Engineer: The target is ferrous iron transport protein A from Helicobacter, possibly just one domain of it: MTLYEGKKGNNYKITALKTTDTAIKYRLISMGIYKNAQVKLCNHTLKKSTLSVLVGGVQVALRDSEAREIEVCAV

The starting antibody Fv is: VH: EVQLVESGGNLVQPGGSLRLSCEVSGFTLSSYLMSWVRQAPGQGLEWLSIITLLGFKIYAESVKDRFTISRPDSKNTLYLQMNSLRAEDTGTYFCARGLNQYNPGMDVWGQGTTVTVSS VL: DIQMTQSPSSLSASVGDRVTITCQASQDISTFLNWYQQKPGKAPKLLIYGASNLYTGVSSKFSGSGSGTHFTLTISSLQPEDIATYYCQQFFDLPASFGGGTKVEIK

How does it sit?

Analyst: All structures and outcomes here come from computation, and none has been measured at the bench. H: and L: mark the antibody's heavy and light chains, each numbered sequentially, and residues without a prefix are the target's.

The Fv covers a helical stretch and its flanking loops. In CDR-H2, H:T52, H:L54, H:F56 and H:I58 lie along I29 through G32 and Y34, while CDR-H3 meets A23 and Y26. L:F32 of CDR-L1 rests against T20, D21, T22 and K25. CDR-L3 hydrogen-bonds to K25, Y26 and Y34, and its L:D93 forms a salt bridge with K35.

Engineer: What happens in the opening round, with L:F91->L and L:F92->E?

Analyst: The pair is a poorer predicted binder than the start. L:E92 adds a salt bridge with K25, but L:L91 gives up the ring's contact with T22, and CDR-L3 loses its hydrogen bonds to Y34. The new charge pair apparently cannot make up for those losses.

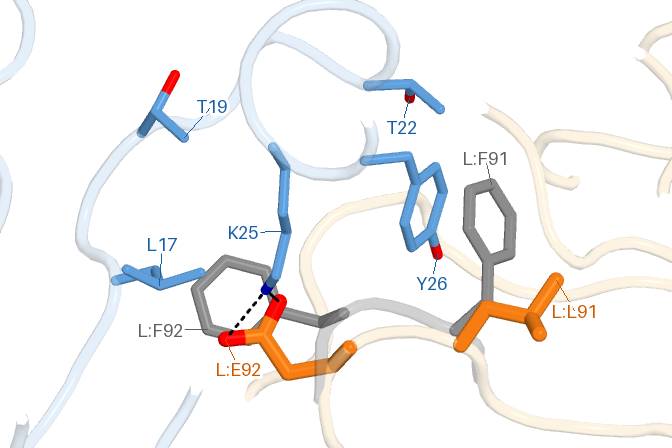
L:F92->E and L:F91->L near L17, T19, T22, K25 and Y26, with old side chains gray, new ones orange and target residues blue. Each close-up shows one of several predicted models, with close polar atoms joined by dashes; the text follows the consensus of the predictions, so the two can differ.

Engineer: And H:I58->D with L:D93->W?

Analyst: Predicted affinity falls sharply, and the complex has no reliable placement. A charge replaces the hydrophobic contact with Y34, and tryptophan cannot form the salt bridge with K35. Either could be responsible.

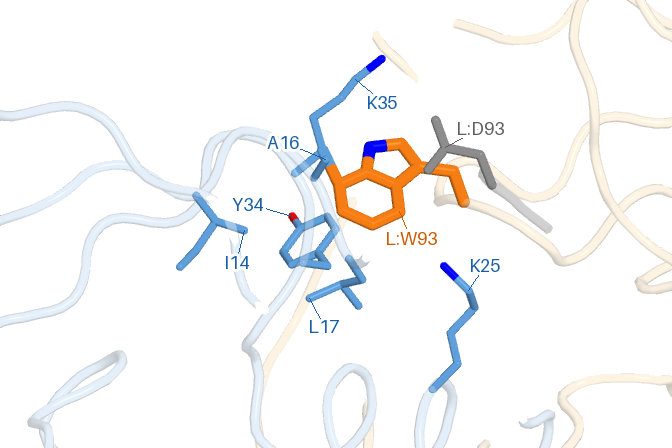
L:D93->W with L17, K25, Y34 and K35.

Engineer: How about H:L54->A and H:Y102->K?

Analyst: They rank worse. Alanine only grazes S30 and M31, where leucine fits snugly, and lysine in CDR-H3 finds no lasting replacement for the tyrosine's contact with A23. Both changes shed nonpolar contact, which may explain it.

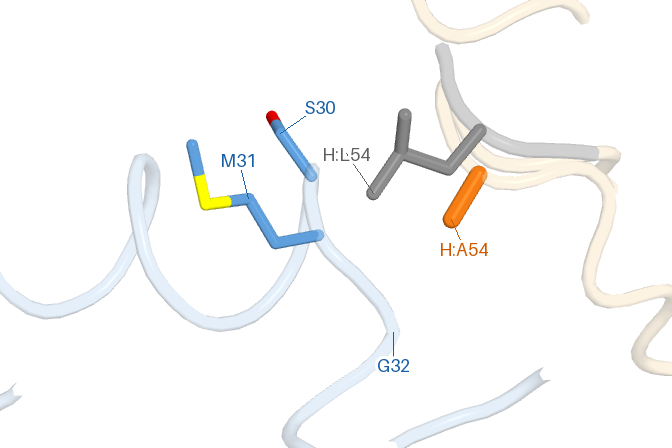
H:L54->A beside S30, M31 and G32, with the old binder overlaid on the new pose.

Engineer: What of H:F56->Y, H:I58->L and L:D93->W together?

Analyst: That design comes out far behind in the prediction, again without a trustworthy pose. The heavy-chain changes, facing G32 and Y34, are conservative. Suspicion falls on L:W93, which both poorly placed designs share, though it never appears alone.

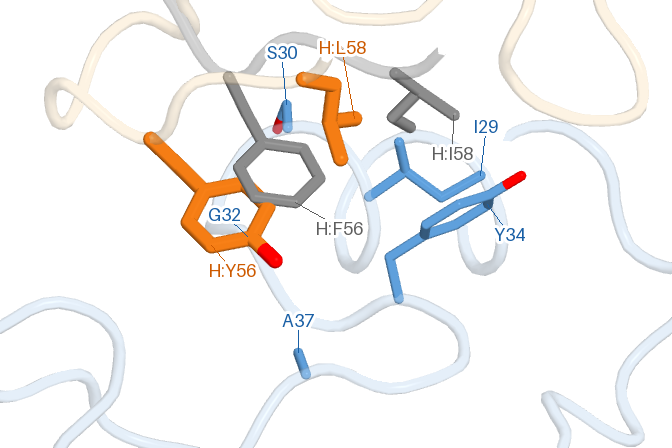
H:F56->Y and H:I58->L with I29, S30, G32 and Y34.

Engineer: Suppose we take H:T52->S and L:L94->W.

Analyst: It ranks far worse, and its position on the target is uncertain. Both original side chains lean on I29. Serine removes a methyl group there, while tryptophan may be too bulky for the space by I29 and Y34.

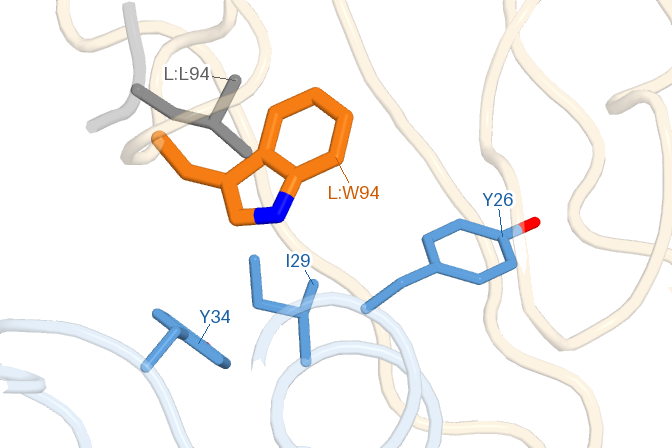
L:L94->W with Y26, I29 and Y34.

Engineer: What do H:L54->Y and L:D93->E do?

Analyst: Predicted affinity rises, making this the best design so far. L:E93 keeps the salt bridge with K35, although CDR-L3 loses contacts with Y34, and H:Y54 only brushes S30. The contacts don't explain the gain; glutamate's longer reach may simply suit the lysine.

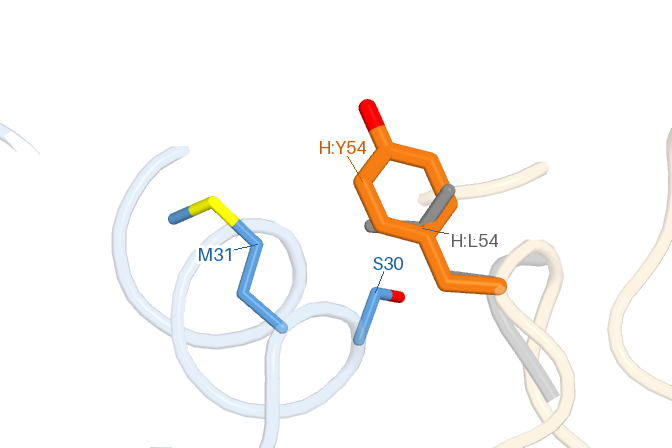
H:L54->Y beside S30 and M31.

Engineer: On that design, what about H:I58->M and L:F92->W?

Analyst: The result is a better predicted binder, and both changes carry forward. Methionine preserves the contact with Y34. L:F92 touches only K25, whereas tryptophan also spreads across K18, T19 and T20 and keeps the backbone hydrogen bond. That broader cover is a plausible cause, though methionine may contribute.

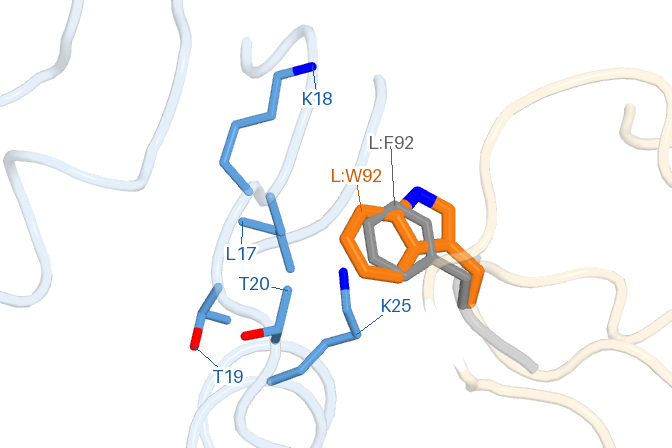
L:F92->W with L17, K18, T19, T20 and K25.

Engineer: How do H:L53->D and H:Y102->W fare?

Analyst: They come out behind the best design so far in the prediction. Aspartate turns a glancing contact with S30 into a hydrogen bond, but may pay for it by shedding water. Tryptophan holds A23 and loses the tyrosine's contact with R27.

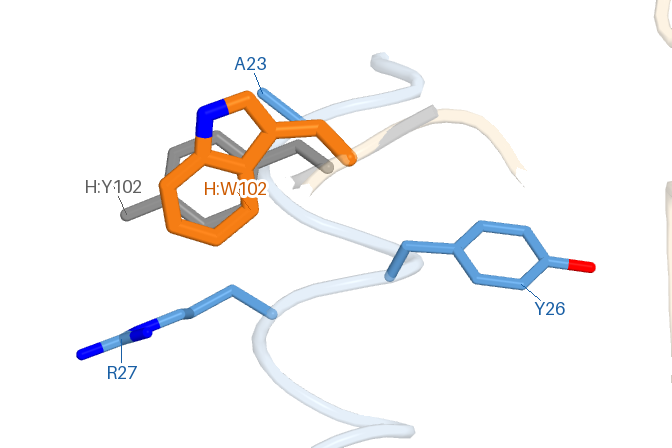
H:Y102->W with A23, Y26 and R27.

Engineer: And H:N103->D plus L:F32->H?

Analyst: Predicted affinity falls. H:D103 still lies against T22. Histidine gains a hydrogen bond to the T20 backbone but lets go of T22, and the salt bridge between L:E93 and K35 disappears. The smaller, more polar ring may seat the light chain less well.

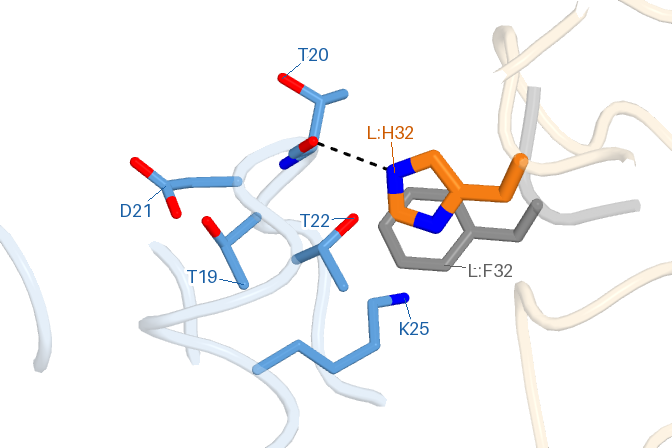
L:F32->H with T19, T20, D21, T22 and K25.

Engineer: What if L:F32->H comes with H:Y54->L instead?

Analyst: That ranks far worse. Leucine touches S30 but misses M31, which the tyrosine reaches in the best design so far. Histidine keeps the phenylalanine's contacts and hydrogen-bonds to both T20 and T22, yet the K35 salt bridge goes again. That repeated loss suggests histidine is the problem, whatever bonds it adds.

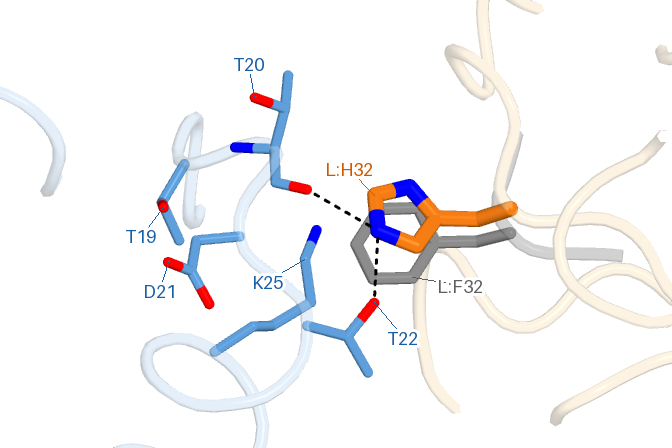
L:F32->H with T20, D21, T22 and K25.

Engineer: What comes of L:F91->E and L:W92->Y?

Analyst: The design is a much poorer predicted binder. Tyrosine gains a hydrogen bond to the L17 backbone but abandons K18, T19 and T20. Glutamate keeps the contacts with Y26, though it puts a charge against that ring with no salt bridge to offset it. Both could be costly.

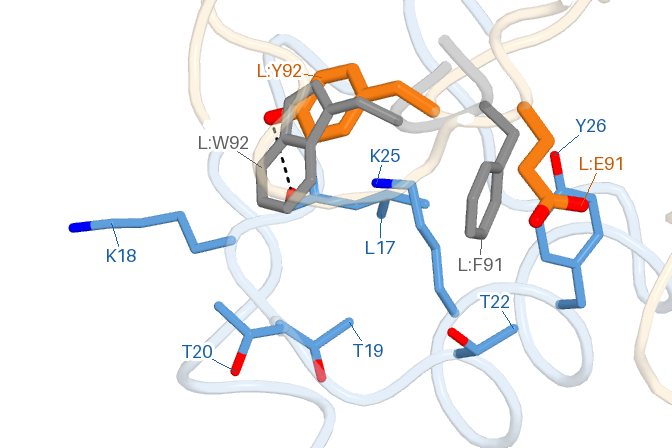
L:W92->Y and L:F91->E with L17, K18, T19, T20, K25 and Y26.

Engineer: How about H:Y54->L, H:P104->G and L:A96->L?

Analyst: This comes out ahead in the prediction and becomes the best design so far. The restored H:L54 rests on M31 and forms a backbone-to-backbone hydrogen bond with S30. Glycine all but releases the proline's hold on Y26, H:Y102 leaves A23 and R27, and position L:96 has no lasting target contact before or after.

Meanwhile H:L33 of CDR-H1 settles against Y26 and I29, and H:T52 meets I29. The changes may let the heavy chain seat better on the helix, but none can be credited alone.

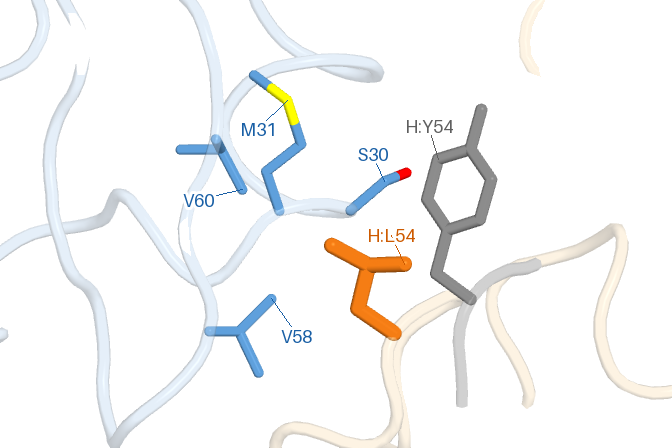
H:Y54->L with S30, M31, V58 and V60.

Engineer: From there, what do H:G98->S and L:F91->M give?

Analyst: Predicted affinity drops. Serine keeps glycine's backbone hydrogen bond to Y26. Methionine only skims K25 and I29, where phenylalanine sits firmly against Y26 and I29, and H:T52 also slips off I29. Every replacement at L:91 belongs to a design that ranks worse, hinting that the ring matters, though each has a companion change.

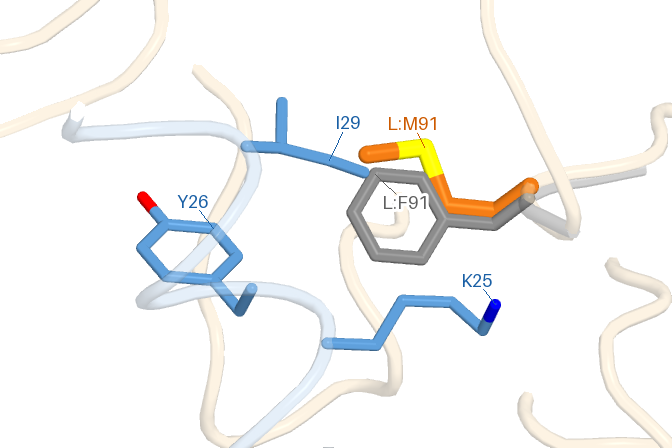
L:F91->M with K25, Y26 and I29.

Engineer: And H:L53->W with L:L94->M?

Analyst: They fall far behind in the prediction. Tryptophan adds a hydrogen bond to S30, and methionine reaches I29 as well as Y34. However, H:L33 and H:T52 both lose I29, and H:L54 loses its backbone bond with S30. The new side chains seem to gain contacts at their neighbours' expense.

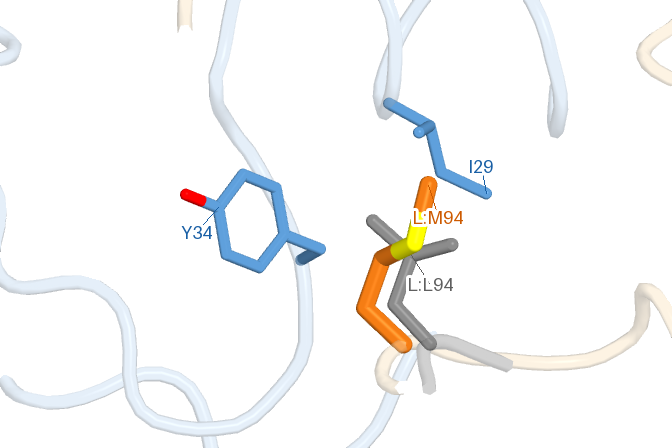
L:L94->M with I29 and Y34.

Engineer: What about H:L33->T and H:L53->H?

Analyst: The pair ranks far worse. The leucines cover Y26, I29 and S30, but neither smaller nor more polar replacement keeps a steady hold on the target. The pose shifts, bringing H:F56 onto I29 and S30, while H:T52 and H:L54 lose their hydrogen bonds to the S30 backbone. The leucines probably help fix the heavy chain in place.

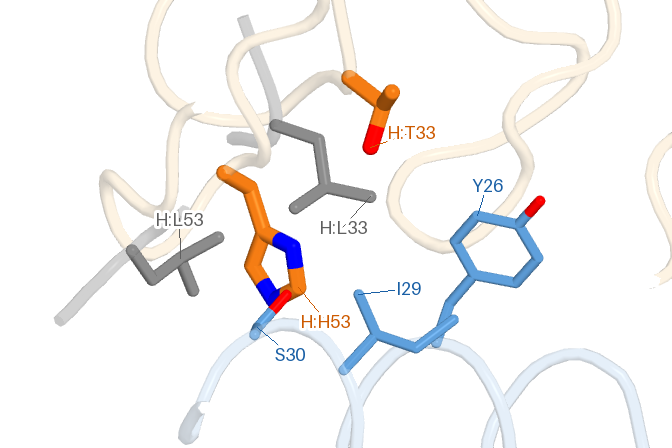
H:L33->T and H:L53->H with Y26, I29 and S30.

Engineer: Which design is best overall?

Analyst: The one from round twelve: VH: EVQLVESGGNLVQPGGSLRLSCEVSGFTLSSYLMSWVRQAPGQGLEWLSIITLLGFKMYAESVKDRFTISRPDSKNTLYLQMNSLRAEDTGTYFCARGLNQYNGGMDVWGQGTTVTVSS VL: DIQMTQSPSSLSASVGDRVTITCQASQDISTFLNWYQQKPGKAPKLLIYGASNLYTGVSSKFSGSGSGTHFTLTISSLQPEDIATYYCQQFWELPLSFGGGTKVEIK

It is a far better predicted binder than the start, with a confidently modelled interface. It carries H:I58->M, H:P104->G, L:F92->W, L:D93->E and L:A96->L, and H:54 is leucine again.

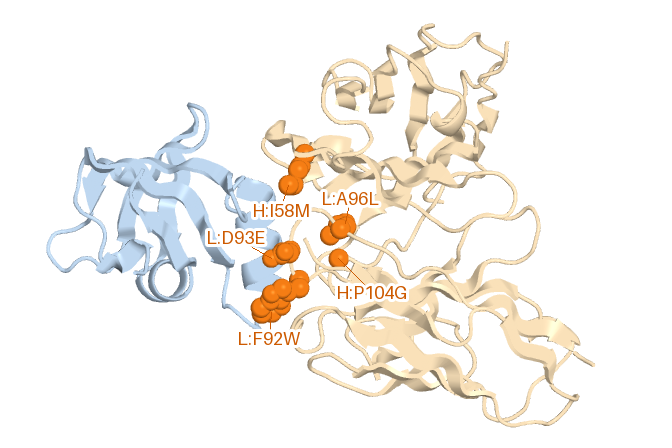
The whole final complex, with the target pale blue, the binder pale orange and side chains that differ from the start as orange spheres.

Engineer: So what does this target want from a binder?

Analyst: The predictions favor hydrophobic cover over Y26 and I29, supplied by H:L33 and the ring of L:F91. Along S30 through G32 they favor H:T52, leucines at H:53 and H:54, and H:F56, with hydrogen bonds to the S30 backbone intact. Y34 takes flexible, medium-sized nonpolar side chains, H:M58 and L:L94. The stretch from K18 to K25 suits broad aromatics, L:W92 and L:F32, and K35 suits an acid at L:93.

They disfavor tryptophan at L:93, L:94 or H:53, histidine at L:32, and polar or charged replacements on the hydrophobic patch, although all these are inferences from combined changes. An added hydrogen bond or salt bridge repeatedly fails to raise predicted affinity when existing contacts are lost along the way.